The target was the Apea-like HEPN domain-containing protein from Sphingobacteriaceae.

Target sequence: MERSTKQYLKDFRDDIRNDVNFDLLMEFFVVFSRFEFTLKIAGYLQDNVKNEARPDWLKYGLKKKETFDDYIDSLETGNELKMAIEYILINPPKKQFVGDGNMLIFALVPDENPSNTQKLCTYITRIRNNLFHGAKFLKSYGDSSRDWKLIHCALLVLSCWIDDDQNFRSWFFEG

Starting binder: MLRFLPFSAEELINDFADSFISSFDDLYDDYFGDDGDDDDDDDFDDDDDEEAFIQQMIEDLAFFSDLLKEWLEEQ

Modelled complex:
């Protein structure tokens, strides 16, 4: 009656593959990961002495906000990018915590940063973490339509940031 | 959105693995990191918990990498 561990993993894989949002998930994995590669090439690196190159989303957000906060305010009501940004800001992804008994829990923790650009950096990386480290997220955690819309909106923002800077765009597409 | 990427599947898989591992290193440091001098980490000081956490990372990385590889071959 009970499935073997091998059969459980196969069924879980099939469920993900057959999800209508599978293409969206794979696009997010590719675009986000290439974006982080590009952050490192552009010099947005954490000040870590461990000889490991880690992208620094805080440094990126601090630089990007110099133009992007005003740009967000300039977008017209109904603009697709503006709607995507507003959706993320109003519906922030939940933050992962370690609860009692070493269990992952998810709680609503809005970012208090006054810059919308920096909030976006925090929220987009949270979306990634929830996907990478909350693999049961797609099956076990509630409103999956909200989570898929967050992923879609995040892709719109990342696409804008890629296209907005010619050097960044060149590194993203050409390496 | 980005419907076509001009890179080889292997390059994109490497990008994914780097991003996954980098994010997991940050999460590992949060769970098991050495920044606390007063160790009352009775929830995470168990060797079984650390081994299980690392094993889950390996399995998740392999799982999503295989899915991504298959998807890229279809594009």
């Amino acid at each position: 009656m009970e499935r073997s561990t091998k059969q459980y993993l196969k069924d879980f894989r099939d469920d993900i593959r057959n999800d209508v949002n599978f293409d969206l998930l794979m696009e997010f994995f590719v675009v986000f990961s290439r974006f982080e590669f590009t952050l490192k090439i552009a010099g947005y690196l954490q000040d870590n002495v461990k000889n490991e190159a880690r992208p620094d989303w805080l440094k990126y957000g601090l630089k990007k906000k110099e133009t992007f906060d005003d740009y967000i305010d300039s977008l017209e009501t109904g603009n697709e990018l503006k709607m995507a940004i507003e959706y993320i800001l109003i519906n922030p992804p939940k933050k992962q915590f370690v609860g009692d008994g070493n269990m992952l829990i998810f709680a609503l923790v809005p970012d208090e940063n006054p810059s919308n650009t920096q909030k976006l950096c925090t929220y987009i990386t949270r979306i990634r973490n929830n996907l990478f480290h909350g693999a049961k997220f797609l099956k076990s955690y509630g409103d999956s339509s909200r989570d898929w819309k967050l992923i879609h909106c995040a892709l719109l923002v990342l696409s804008c940031w890629i296209d907005d800077d010619q050097n960044f765009r060149s590194w993203f597409f050409e390496g | 959105m980005l419907r076509f990427l001009p890179f080889s599947a292997e390059e994109l898989i490497n990008d994914f693995a780097d991003s996954f591992i980098s994010s997991f290193d940050d999460l590992y440091d949060d769970y098991f990191g050495d920044d606390g001098d007063d160790d009352d980490d009775d929830d995470f000081d168990d060797d079984d918990d650390e081994e299980a956490f690392i094993q889950q990372m390996i399995e998740d990385l392999a799982f999503f990498s295989d899915l991504l590889k298959e998807w890229l071959e279809e594009q």

All structures and binding effects described here were predicted by computation, and none was measured in an experiment.

## Variant 1

The starting binder was the first template, the design against which edits were judged. Its loop residue Met1, which lay against target Leu155, was changed to Gln. Predicted binding showed parity with the template. Gln1 only grazed target Glu27, which binder Leu2 now also touched, suggesting that the Leu155 contact was dispensable.

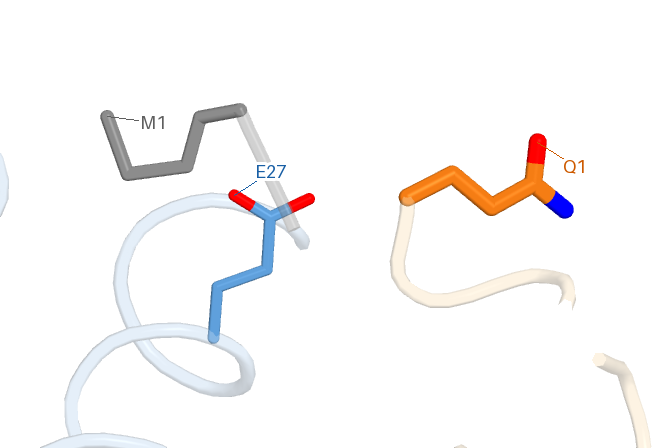
Met1 to Gln near target Glu27, with the old binder overlaid on the new pose (old side chain gray, new orange, target residues blue). These views use one predicted model apiece and draw its polar contacts as dashes; a bond that most other predictions lack is treated as absent in the text.

## Variant 2

The edits were Ser19 to Arg in helix 1 and Phe64 to Leu, Leu67 to Tyr and Leu68 to Trp in helix 2. Ser19 had hydrogen-bonded to target Glu36, Phe64 had touched target Phe29, and both leucines had met target Met26. The set greatly underperformed the template in predicted binding. No reliable pose emerged; three bulkier side chains may have crowded the interface.

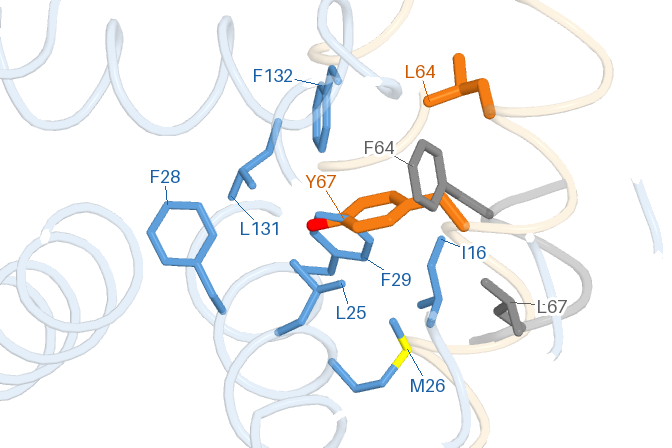
Leu67 to Tyr and Phe64 to Leu, overlaid on the earlier pose near target Met26, Phe29 and Phe132.

## Variant 3

Leu67 to Val shortened a side chain touching target Arg13, Arg17, Phe22 and Met26. Set against the template, its modelled binding was indistinguishable. Val67 kept only Phe22 and Met26, suggesting that these hydrophobic partners sufficed.

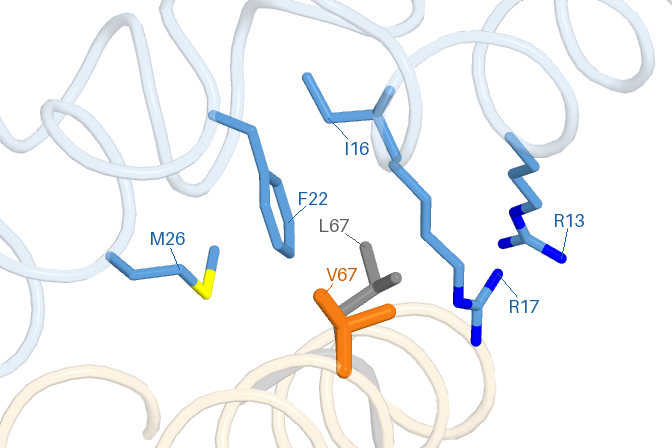
Leu67 to Val among target Arg13, Arg17, Phe22 and Met26.

## Variant 4

Pro6 to Trp enlarged a loop residue resting on target Phe173. The computed result was parity with the template. Trp6 met the same partner, so the larger ring apparently added little.

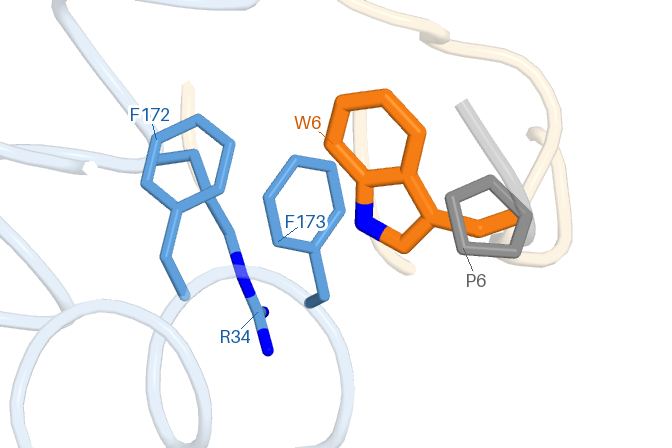
Pro6 to Trp near target Arg34, Phe172 and Phe173.

## Variant 5

Asp26 to Glu lengthened a helix 1 residue salt-bridged to target Arg54. The variant outperformed the template in predicted binding and replaced it. Glu26 lay against Arg54 without the salt bridge and hydrogen-bonded to target Gln46, probably brought within reach by the extra methylene.

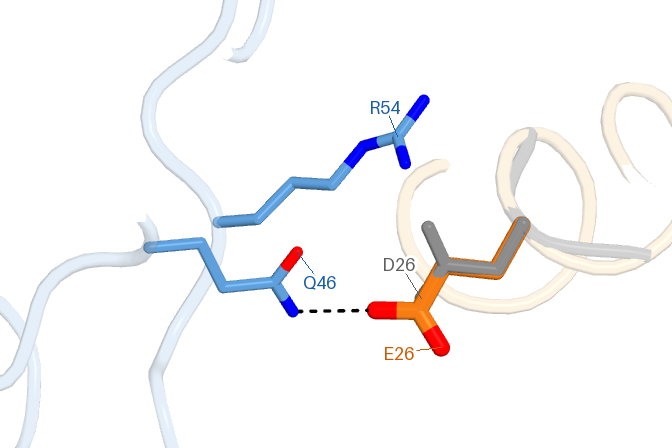
Asp26 to Glu with target Gln46 and Arg54.

## Variant 6

Ser23 to Met replaced a helix 1 residue that touched target Arg128 and hydrogen-bonded to target His133. Compared with the template, modelled binding was superior, and the edit was carried forward. Met23 lay across target Arg128, Asn129 and Phe132, and this broader packing likely outweighed the lost bond. Binder Ser19 also gained a hydrogen bond to Arg128.

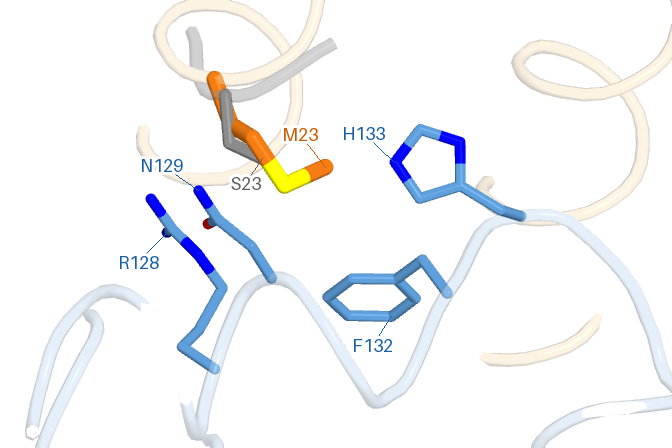
Ser23 to Met with target Arg128, Asn129, Phe132 and His133.

## Variant 7

Leu2 to Tyr, Asp15 to Gln, Ser19 to Tyr and Phe20 to Val were combined. Their former target partners included Glu27, Arg34, Glu36 and Phe132, respectively. The prediction was a large loss relative to the template. The binder could not be placed reliably. Removing the Arg34 salt bridge or crowding position 19 could have contributed, but neither was isolated.

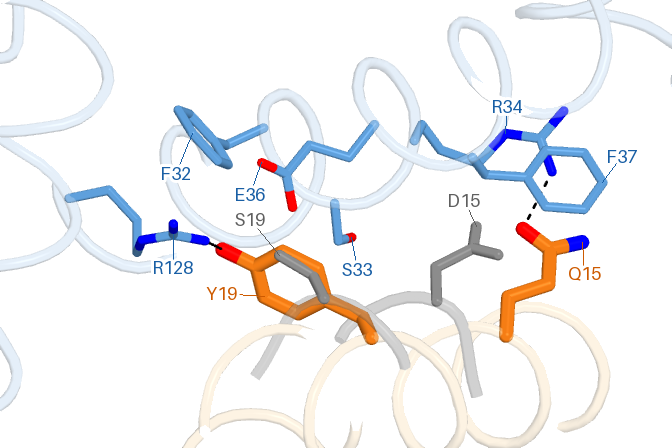
Ser19 to Tyr and Asp15 to Gln near target Ser33, Arg34, Glu36 and Arg128.

## Variant 8

The edits were Pro6 to Asn, Phe7 to Leu, Phe63 to Val and Phe64 to Ile. The two loop residues had shared target Phe173, Phe63 had covered target Phe12, Arg13 and Ile16, and Phe64 had met target Phe29 and Phe132. The set matched the template in computed binding. Ile64 kept both partners and Asn6 formed a backbone hydrogen bond with Phe173, while Leu7 and Val63 lost packing. New contacts from binder Met1 and Leu2 may have compensated.

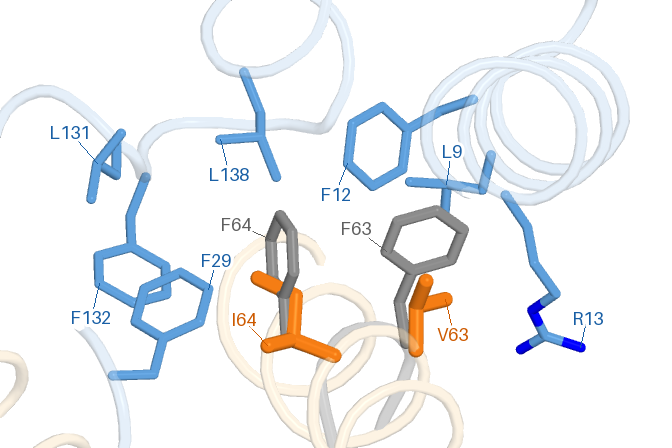
Phe64 to Ile and Phe63 to Val near target Phe12, Arg13, Phe29 and Phe132.

## Variant 9

Tyr31 to Leu altered a helix 1 residue that skimmed target Val98 and His133. Predicted binding was indistinguishable from the template's. Leu31 settled against Val98, a contact apparently too minor to matter.

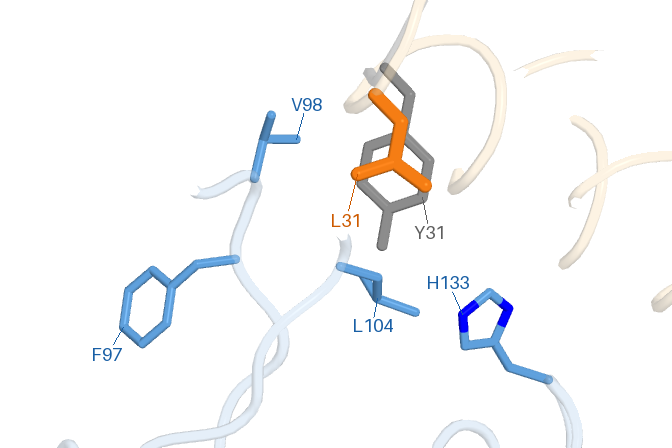
Tyr31 to Leu near target Phe97, Val98 and His133.

## Variant 10

Gln56 to Glu placed a charge where helix 2 touched target Gly134. Modelling gave parity with the template. Glu56 hydrogen-bonded to target His133 and the Gly134 backbone, gains perhaps offset by the cost of stripping water from a carboxylate.

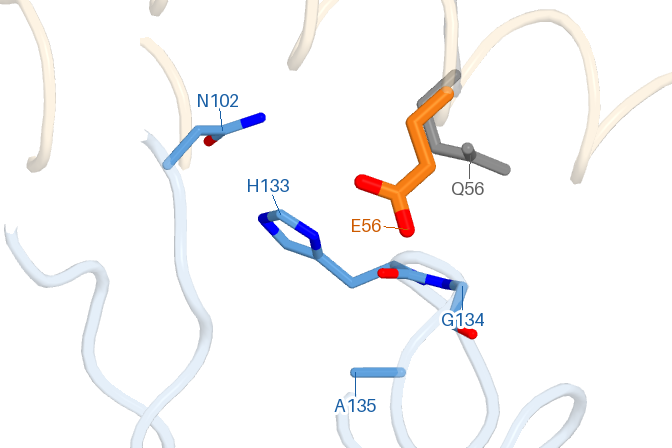
Gln56 to Glu near target His133 and Gly134.

## Variant 11

Phe16 to Tyr, Met23 to Lys, Gln56 to Asn and Asp60 to Asn were made together. The first two positions had shared target Phe132, Gln56 had touched target Gly134, and Asp60 had hydrogen-bonded to the target backbone at His133 and Gly134. The set fell far below the template in predicted binding. No dependable pose was found, possibly because several contacts with one target loop were disturbed at once.

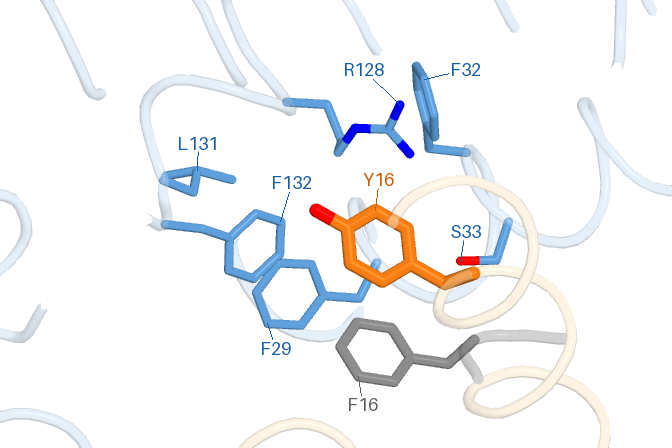
Phe16 to Tyr, overlaid on the earlier pose near target Phe29, Ser33 and Phe132.

## Variant 12

Phe16 to Ile removed a helix 1 ring seated against target Phe29 and Phe132. Set against the template, modelled binding was far inferior. Ile16 only brushed target Phe29, Val30 and Ser33, suggesting that a shorter, branched side chain could not span the two aromatic rings.

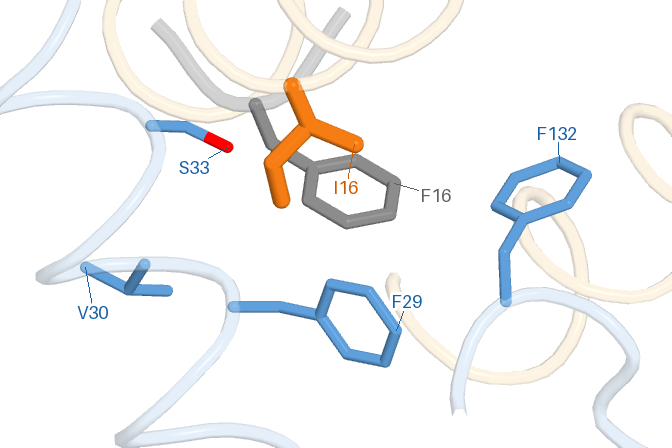
Phe16 to Ile with target Phe29, Val30, Ser33 and Phe132.

## Variant 13

The edits were Met1 to Leu, Leu2 to Val, Ala9 to Val and Asp29 to Glu. In the template, Met1 and Ala9 lacked stable target contacts, Leu2 touched target Glu27 and Val31, and Asp29 was salt-bridged to target Arg54. The prediction was a gain over the template, and all four were carried forward.

Leu1 nestled against target Val31, Phe172 and Phe173, with its backbone hydrogen-bonded to Glu27. Val2 met target Glu27 and Val30, and binder Leu5 gained contact with Phe172. Val9 remained off the interface and Glu29 kept the salt bridge. Better N-terminal packing was a plausible cause, although no edit was tested alone.

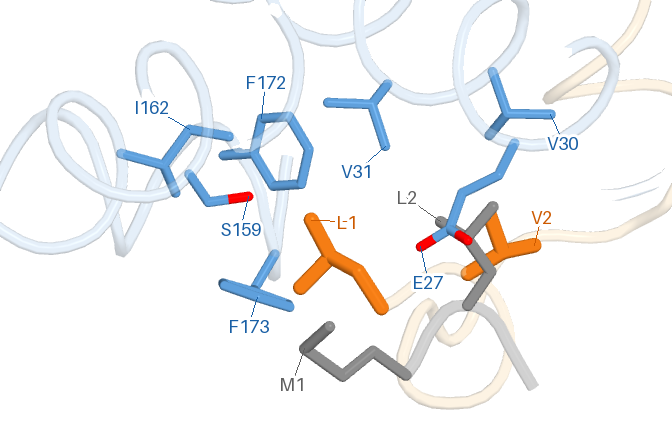
Met1 to Leu and Leu2 to Val near target Glu27, Val30, Val31, Phe172 and Phe173.

## Variant 14

Phe20 to Trp enlarged a helix 1 ring touching target Phe132. The variant matched the template in computed binding. Trp20 kept that partner and binder Met57 joined it, perhaps balancing lost packing between binder Asp15 and target Arg34.

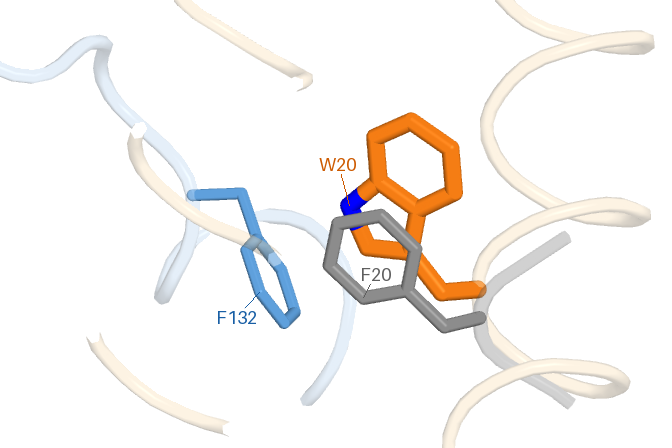
Phe20 to Trp beside target Phe132.

## Variant 15

Pro6 to Lys put a charge in the loop position resting on target Phe173. Predicted binding could not be distinguished from the template's. Lys6 bonded to Phe173 backbone to backbone, as Asn6 had, suggesting that the side chain mattered little.

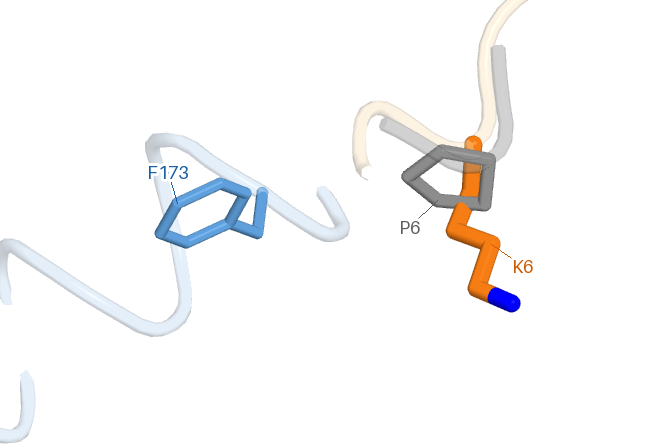
Pro6 to Lys beside target Phe173.

## Variant 16

Pro6 to Val, Phe20 to Leu, Ser22 to Lys and Tyr31 to Phe were combined. The first two had touched target Phe173 and Phe132, and the others had hydrogen-bonded to target Glu52 and Gln96, respectively. The computed result was a large loss relative to the template.

Lys22 paired with Glu52 but sat near target Lys40, and binder Glu29 lost its salt bridge to target Arg54. Phe31, lacking the hydroxyl, lay against target Phe97, while Leu20 kept Phe132. Charge repulsion and lost hydrogen bonds may have contributed, but new salt bridges also formed elsewhere, so the contacts did not fully explain the loss.

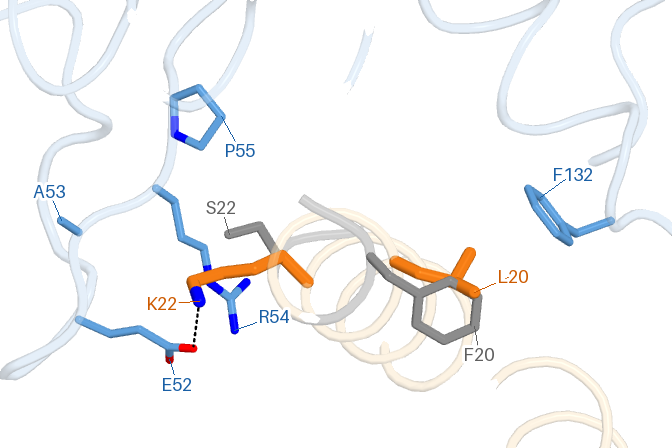
Ser22 to Lys and Phe20 to Leu near target Glu52, Arg54 and Phe132.

## Variant 17

Phe16 to Gln substituted an amide for the ring contacting target Phe29 and Phe132. The variant underperformed the template by a wide margin in predicted binding. Gln16 made only glancing contact with target Ser33 and Phe132, and binder Ser22 and Glu29 lost their polar links to the target. As with Ile, the missing aromatic packing was the likely cause.

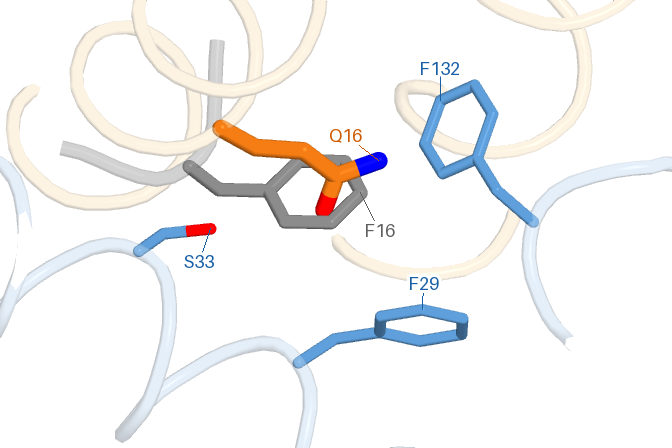
Phe16 to Gln with target Phe29, Ser33 and Phe132.

## Final design and target preferences

Variant 13 was the best design, with predicted binding far better than the starting binder's. It carried Asp26 to Glu, Ser23 to Met, Met1 to Leu, Leu2 to Val, Ala9 to Val and Asp29 to Glu.

Final binder: LVRFLPFSVEELINDFADSFISMFDELYEDYFGDDGDDDDDDDFDDDDDEEAFIQQMIEDLAFFSDLLKEWLEEQ

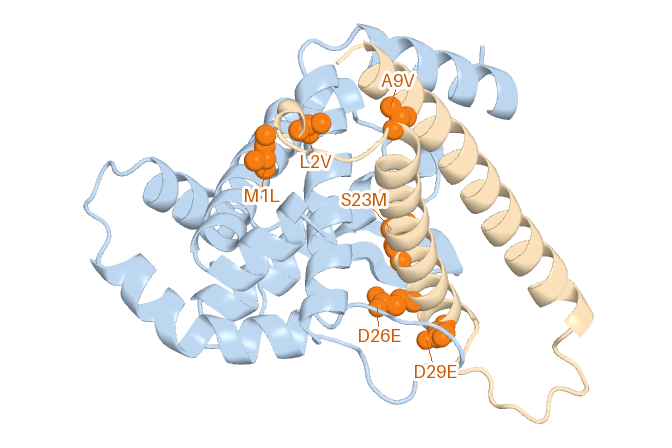
The final complex, with the target pale blue, the binder pale orange and side chains differing from the start as orange spheres.

The predictions favored Phe at binder position 16, against target Phe29 and Phe132; a long, nonpolar Met at 23; and Glu at 26, reaching target Gln46. As part of a set, they also favored aliphatic residues at 1 and 2, near target Val30, Val31 and Phe172. Hydrophobic residues at binder positions 20, 64 and 67 completed the core with some latitude in size, while single edits at 6, 31 and 56 changed little.

The predictions argued most clearly against Ile or Gln at position 16. Bulky residues at 19, Lys at 22 or 23, and loss of the acids at 15 or 60 also appeared unfavorable, but only within combined edits, so their individual costs remained uncertain.